Scientist: A methionine sits among acidic residues at this site on the target, thiamine diphosphokinase from Eubacteriales. What does a minibinder need in order to fit there? Here are the sequences.

Target: MLGKVLLITGGKVNMDFAEEYTASQEYDTVVCADSGLNTAYRLGMPVHYFMGDFDSVSPEILEAYREGKVEGSEHCEWVRYPKEKDYVDTQLVLEWILEKGADEITFLGATGGRLDHFLANINILMLALKQKVPAYIVDSRNRIRLTDSTLSIERQDMYGKYLSLLPLTSTVTGVTLRGLKYLIEDYTLEVGIARAISNEMDETSDKAEILLRTGVLIVVESKD

Starting binder: DERLVRRYYFNLWIVRLALRKAGRDPDEFQKKKSALFLVDGRFYLYFDGRYYRVEKGRLYLVD

Predicted structure:
Amino acid sequence: MLGKVLLITGGKVNMDFAEEYTASQEYDTVVCADSGLNTAYRLGMPVHYFMGDFDSVSPEILEAYREGKVEGSEHCEWVRYPKEKDYVDTQLVLEWILEKGADEITFLGATGGRLDHFLANINILMLALKQKVPAYIVDSRNRIRLTDSTLSIERQDMYGKYLSLLPLTSTVTGVTLRGLKYLIEDYTLEVGIARAISNEMDETSDKAEILLRTGVLIVVESKD
Amino acid sequence: DERLVRRYYFNLWIVRLALRKAGRDPDEFQKKKSALFLVDGRFYLYFDGRYYRVEKGRLYLVD
């Protein structure tokens, strides 16, 4: 069991944000994929699993982790995956994490690059959802998750000012919003309609609640 | 327990970061009398004669 997992993938990361955000969390396991090891090195962060092709990381950084120059990484496991696949390997890494067992997964570096990679990263969050493992894609402006059931977010835990809902499945039924400025009750969200974007927590509420009956929502908390 | 060892070193990373943000050498942890230890599921830092609670990336002095 890996516990609370930080997965750093190869997309560009705002370093000041990553330092502050990850330091405010207590992760049990840090996994780096491909060039995500470079990001961990710049943070000086211990790494417990590296997964990918050794050619994606400079020899200097590989040496630092192998020689224990980053404290806490002396027993880092190096898991190679075949190069035959072009796209990544974020799906393969996520599958490995889920097979090992995780209580929660946070992705850094899953944005900040090509949009096709970003869209694929949102899509593969379904793998975690199907196993009932909470998973988040986080960057300096966004926290993204999927839900197929009631989600409640306390005011002090809101990632940013805005809350947006998009359907991942062709329809999402029974959508009911509480504690937000713009309310919906028993509404069907359909792909192709941008109805529930940029909502905000109501000034008098201590929490936001999102209910649904069927389907899967993409939930984006964001800030300028 | 491997999980506890990983948590220890992640919290040590937090301590070093907090020292740097306070304008101090992050390696003072090794140079001064110090210990990072777990009590009832929470990490505490003894550092240079004082105790601190490690919480959400910050060090809070414990009287």

Colleague: That is target Met45. The binder's first helix lies across it, presenting Phe10 and Trp13, with basic residues at either end facing target Asp28 and Glu19. Every structure and outcome here is a prediction from modeled complexes, not a measurement. Each mutant is built on the current lead and compared with it.

Scientist: What happens with p.Arg16Lys, p.Leu17Lys and p.Gly57Tyr in the binder?

Colleague: That mutant ranks far lower, with no reliable placement on the target. In the starting design, Arg16 forms a salt bridge with target Glu71, Leu17 rests on Glu19, and the Gly57 backbone hydrogen-bonds to that of Ala23. Any of these could be disturbed.

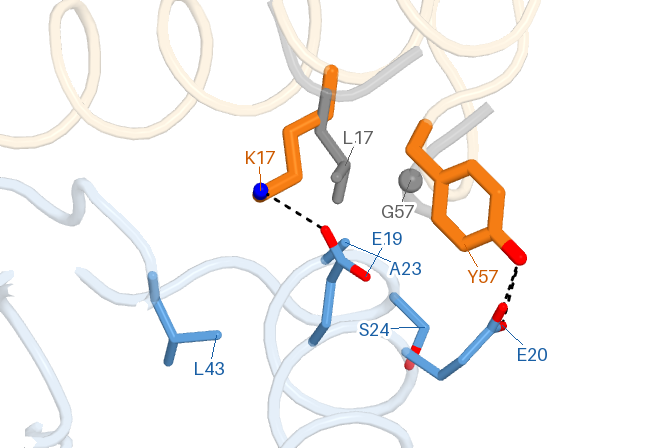
Binder p.Gly57Tyr and p.Leu17Lys near target Glu19, Ala23 and Ser24, with old side chains gray, new ones orange and target residues blue. In every panel, a dashed line is a polar contact in that particular model; some don't hold up in repeat predictions, and the text doesn't count them.

Scientist: And p.Gly57Asn alone, in the loop?

Colleague: It is predicted to be harmful. Asparagine keeps the backbone bond, adds packing on target Ala23 and hydrogen-bonds to Glu20, so contacts don't explain the drop. The loop may need a backbone shape that glycine adopts more easily.

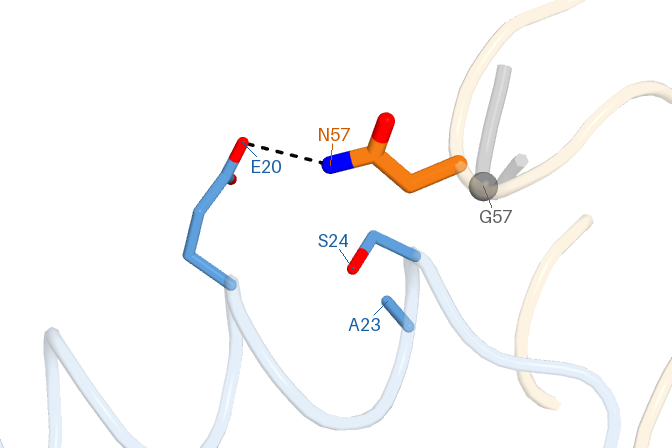
Binder p.Gly57Asn beside target Glu20, Ala23 and Ser24.

Scientist: How about p.Ile14Val, p.Leu17Val and p.Lys21Arg along the first helix?

Colleague: This mutant ranks higher and becomes the current lead. Val14 keeps the contact with target Ala23, while Val17 touches Ala23 as well as Glu19. Arg21 retains the Glu19 salt bridge and adds packing on Glu20, and binder Trp13 now reaches Glu19. Shorter hydrophobic side chains may let the helix settle closer, though no single substitution can take the credit.

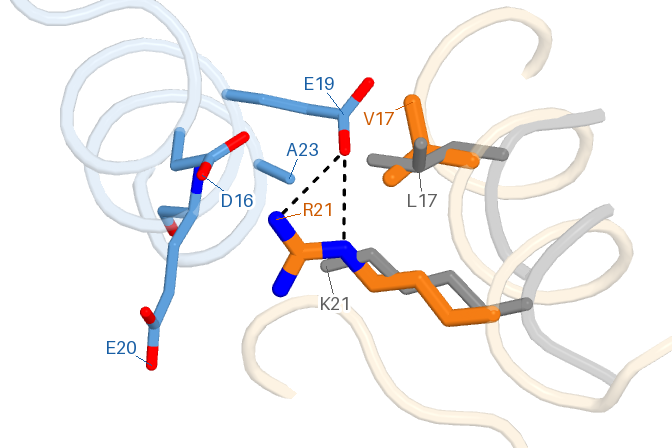
Binder p.Lys21Arg and p.Leu17Val near target Glu19, Glu20 and Ala23.

Scientist: What do p.Arg6Phe, p.Phe10Leu and p.Val17Ala do?

Colleague: They are predicted to be very harmful, leaving the pose uncertain. Phenylalanine cannot make Arg6's hydrogen bonds to target Thr29 and the Asp28 backbone. The other two shrink side chains that cover Tyr27, Val30 and Met45 in one case, and Glu19 and Ala23 in the other.

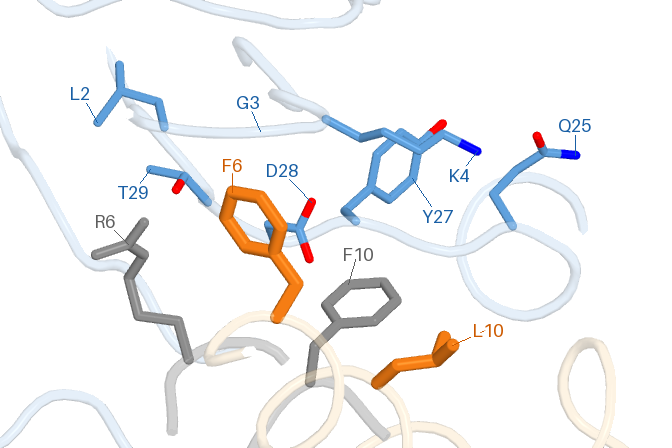
Binder p.Phe10Leu and p.Arg6Phe, overlaid on the earlier pose, near target Tyr27, Asp28 and Thr29.

Scientist: Suppose we take p.Tyr9His with p.Trp13Ser?

Colleague: The pair ranks much lower and yields no dependable complex. Tyr9 lies against target Glu71 and Gly72. Trp13 spans Glu19, Thr22, Ala23, Met45 and Pro46 and hydrogen-bonds to the Leu43 backbone. Serine is too small to cover that surface, which makes it the likelier cause.

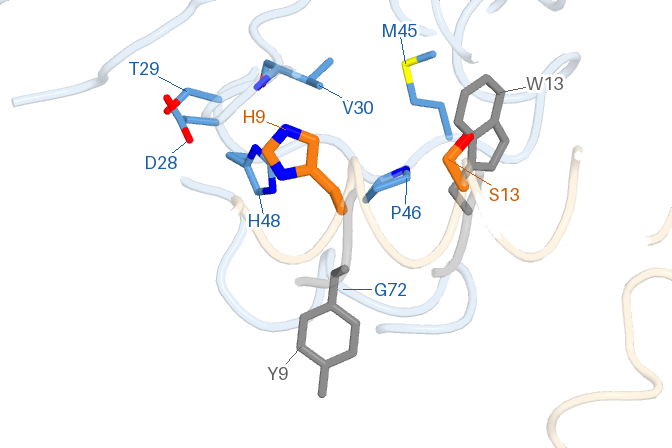
Binder p.Trp13Ser and p.Tyr9His, overlaid on the earlier pose, near target Met45, Pro46 and Gly72.

Scientist: And p.Phe10Arg with p.Trp13Arg?

Colleague: A large predicted harm, with no trustworthy pose. The site is acidic overall, but these two rings cover its nonpolar center around target Met45, where burying charges is probably costly.

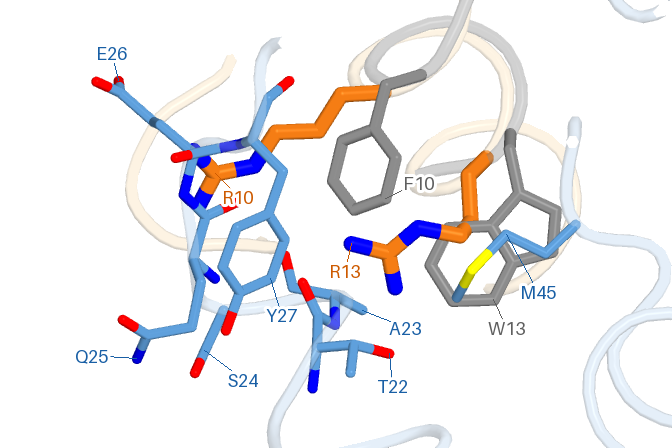
Binder p.Trp13Arg and p.Phe10Arg, overlaid on the earlier pose, near target Thr22, Tyr27 and Met45.

Scientist: What about p.Trp13Lys and p.Val17Phe?

Colleague: These rank far lower. Lys13 hydrogen-bonds to target Thr22 and touches Leu43, Gly44 and Met45, but lacks tryptophan's backbone bond and its packing on Glu19, Ala23 and Pro46. Phe17 adds a contact with Glu20. Further off, binder Arg3 loses its Asp103 salt bridge and its packing on Asp28, and Leu12 leaves Glu71, suggesting that the helix shifts.

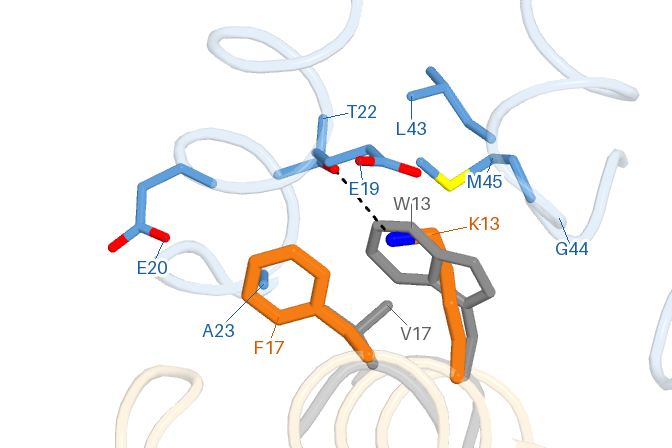
Binder p.Trp13Lys and p.Val17Phe near target Glu19, Thr22, Ala23 and Met45.

Scientist: How does p.Gly57Ser fare?

Colleague: It ranks lower, despite keeping the backbone bond to target Ala23 and adding packing there. Serine, asparagine and tyrosine all appear in lower-ranking mutants, consistent with a loop that prefers no side chain here.

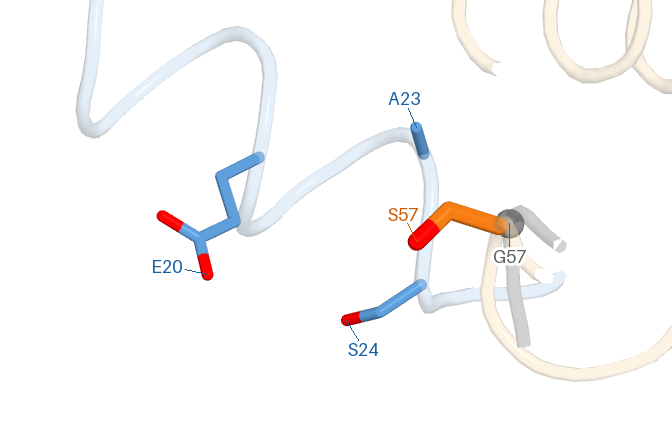
Binder p.Gly57Ser beside target Glu20, Ala23 and Ser24.

Scientist: Then p.Val14Ala and p.Arg20Trp, plus p.Gln30Leu in the second helix?

Colleague: The combination is predicted to be strongly harmful. Ala14 only grazes target Ala23, and Trp20 trades a salt bridge with Glu19 for a faint touch. Leu30 gives up glutamine's marginal contact with Glu71, and binder Trp13 slips off Glu19. Lost packing and charge pairing may both contribute.

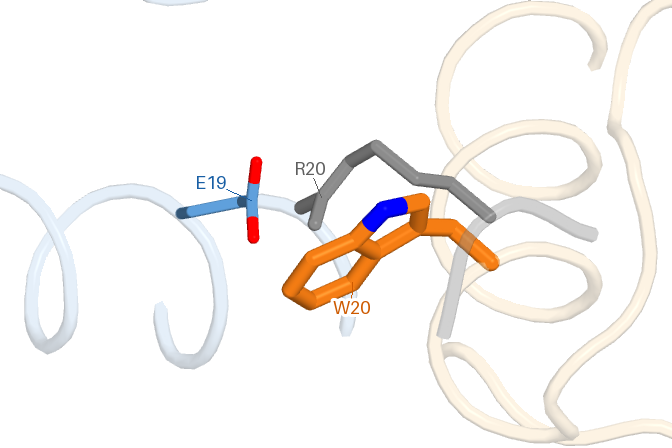
Binder p.Arg20Trp beside target Glu19.

Scientist: What comes of p.Arg6Ser with the loop substitution p.Lys56Tyr?

Colleague: That mutant ranks lower. Ser6 still touches target His48 but lacks arginine's hydrogen bonds to Asp28 and Thr29. Tyr56 rests against Ser24, which lysine only brushes, but apparently does not compensate.

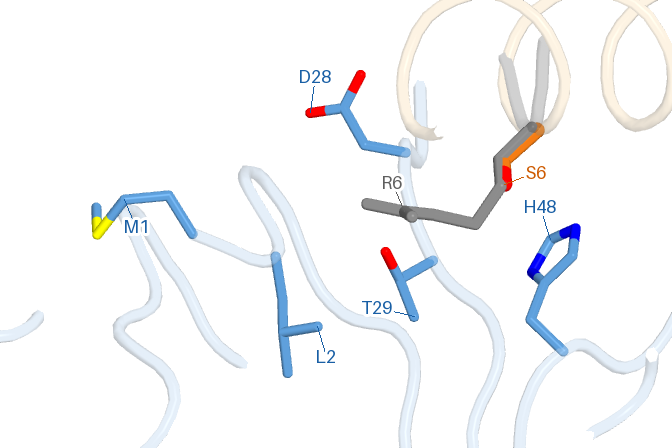
Binder p.Arg6Ser near target Asp28, Thr29 and His48.

Scientist: And p.Phe10Leu by itself?

Colleague: It is predicted to be very harmful, and the binder has no convincing placement. Leucine is hydrophobic too, so the patch formed by target Tyr27, Val30 and Met45 seems to need the ring's size and flat shape. This alone could account for the earlier triple mutant containing it.

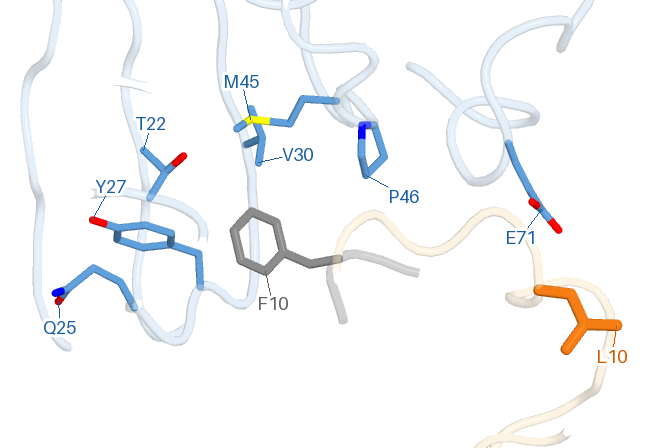
Binder p.Phe10Leu, overlaid on the earlier pose, near target Tyr27, Val30 and Met45.

Scientist: What of p.Arg7Leu, p.Leu12Ala and p.Arg20Val?

Colleague: Together they rank much lower, without a settled pose. In the current lead, Arg7 skims target Glu26, Tyr27 and Asp28, Leu12 leans on Glu71, and Arg20 pairs with Glu19. Removing two positive charges facing an acidic surface is a plausible cause.

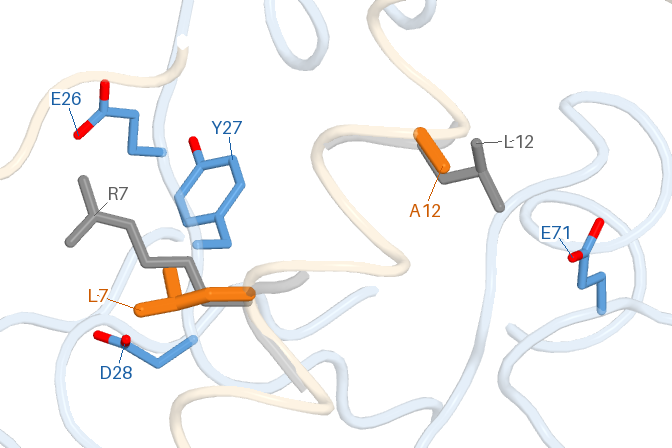
Binder p.Arg7Leu and p.Leu12Ala near target Glu26, Asp28 and Glu71.

Scientist: How do p.Leu12Gln and p.Val14Tyr do?

Colleague: They also rank far lower, with the complex left uncertain. Glutamine puts a polar group where leucine meets target Glu71, and tyrosine may be too bulky where valine meets Ala23. With the alanine mutant, this hints that binder position 14 prefers a medium size.

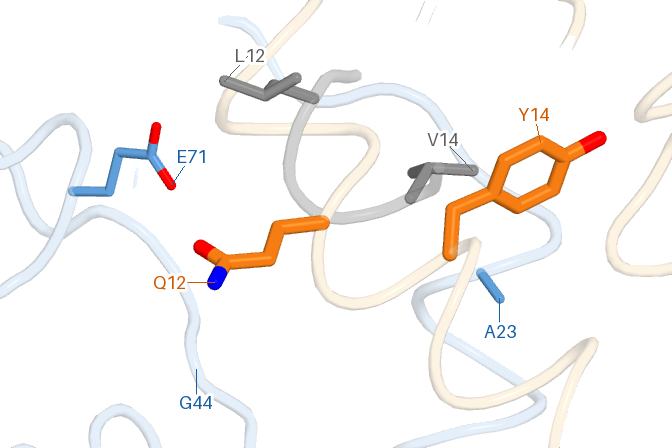
Binder p.Val14Tyr and p.Leu12Gln near target Ala23, Gly44 and Glu71.

Scientist: What does p.Tyr9Ala do?

Colleague: It is predicted to be helpful and joins the current lead. Alanine keeps target Gly72, drops Glu71 and picks up Pro46. Binder Arg6 gains packing on Thr29 and bonds to the backbone of Met1 instead of Asp28, while Leu12 leaves Glu71. Removing the ring may let the helix seat better.

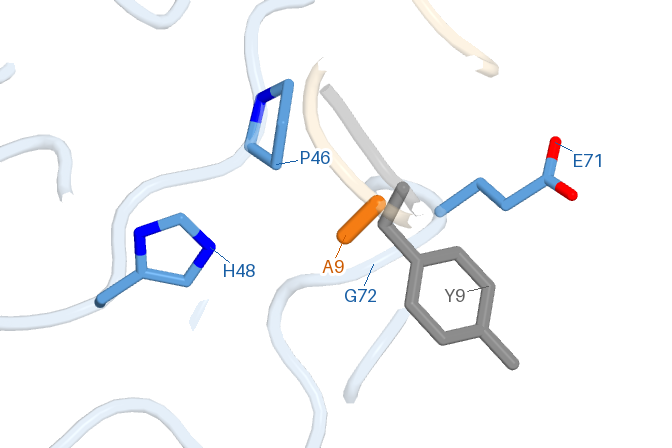
Binder p.Tyr9Ala near target Pro46, Glu71 and Gly72.

Scientist: And p.Arg6Ile with p.Arg20Glu?

Colleague: The ranking is far lower, and no credible pose emerges. Isoleucine cannot supply Arg6's hydrogen bonds to target Met1 and Thr29. Glutamate replaces the salt-bridge partner of Glu19 with a like charge, which probably repels it.

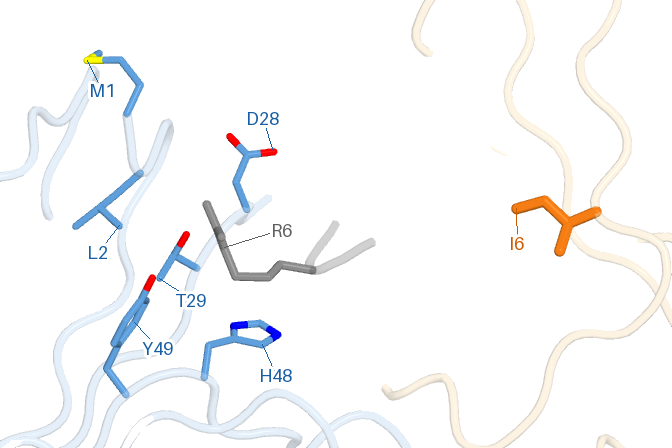
Binder p.Arg6Ile, overlaid on the earlier pose, near target Met1, Thr29 and His48.

Scientist: What about p.Arg6Gln, p.Arg20Pro and p.Arg21Met?

Colleague: Severe harm is predicted, again with no reliable placement. Glutamine may be too short for Arg6's bonds, and proline tends to break helices. The mutant also loses Arg20's salt bridge to target Glu19 and those of Arg21 to Glu19 and Glu20.

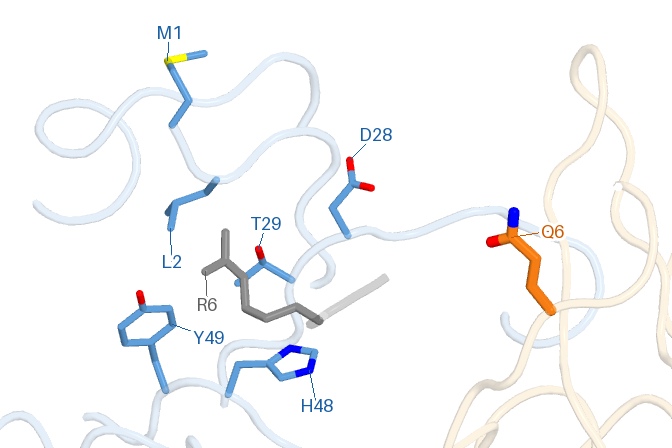
Binder p.Arg6Gln, overlaid on the earlier pose, near target Met1, Thr29 and His48.

Scientist: How about p.Asn11Glu in the first helix and p.Ser34Gly in a loop?

Colleague: The pair ranks higher and is carried into the current lead. Neither position has a lasting target contact, before or after. Binder Arg7 gains packing on target Glu26 but loses a salt bridge to Asp28, and Gln30 loses a hydrogen bond to Glu71. That doesn't explain the gain, which may arise within the binder's own fold.

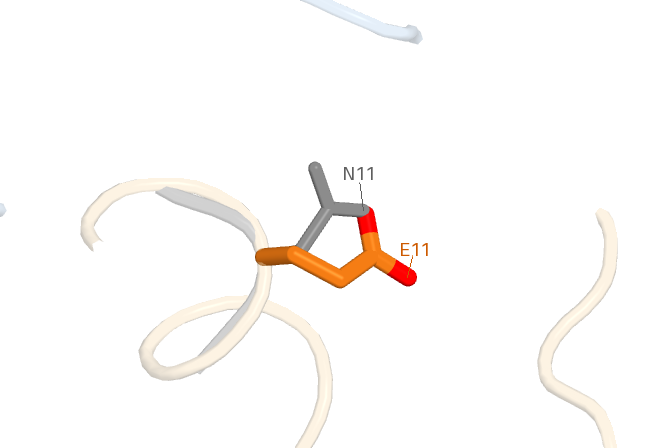
Binder p.Asn11Glu, with no target residue close enough to draw.

Scientist: And p.Asp40Asn, in a loop?

Colleague: It is predicted to be harmless, ranking about the same, so the current lead stands. Neither side chain steadily touches the target.

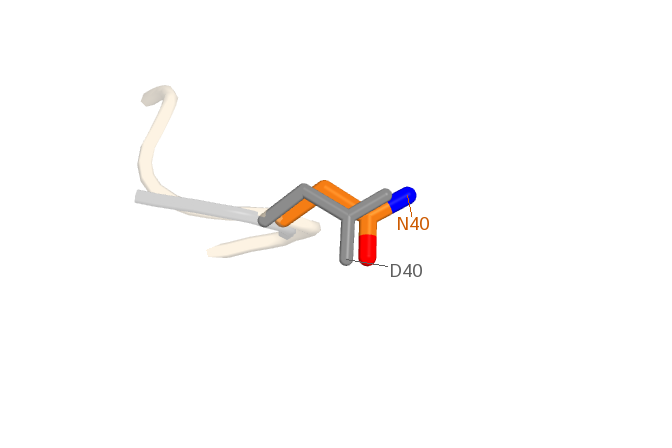
Binder p.Asp40Asn, with no target residue close enough to draw.

Scientist: Which design is best overall?

Colleague: The one carrying p.Tyr9Ala, p.Asn11Glu, p.Ile14Val, p.Leu17Val, p.Lys21Arg and p.Ser34Gly. It ranks far higher than the start, with a confidently predicted interface.

Final binder: DERLVRRYAFELWVVRVALRRAGRDPDEFQKKKGALFLVDGRFYLYFDGRYYRVEKGRLYLVD

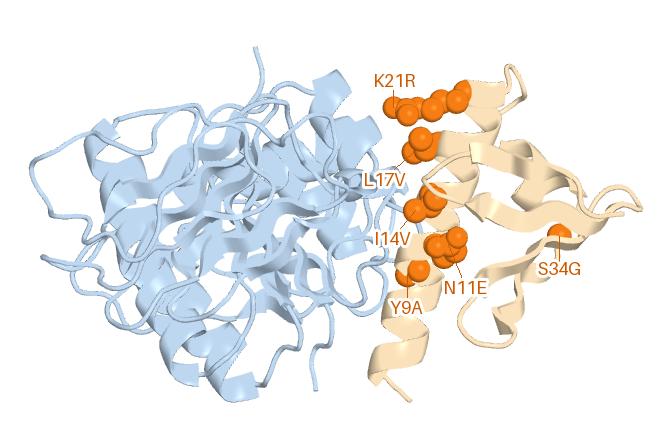
The final complex, with the target pale blue, the binder pale orange and side chains that differ from the start as orange spheres.

Scientist: So what does this target want from a binder?

Colleague: The predictions favor an aromatic center with positive flanks. Binder Phe10 covers target Tyr27, Val30 and Met45, while Trp13 spreads from Ala23 to Pro46 and bonds to the Leu43 backbone. At one end, binder Arg3 pairs with target Asp28 and Asp103, and Arg6 hydrogen-bonds to Met1 and Thr29. At the other, binder Arg20 and Arg21 pair with target Glu19. Compact residues suit the close approaches: alanine at binder position 9, valines at 14 and 17, and glycine at 57.

They disfavor leucine at 10 and a side chain at 57. Mutants that replace Trp13, remove Arg6 or Arg20, or put large rings at 14 or 17 also rank lower, although that evidence comes from combined substitutions.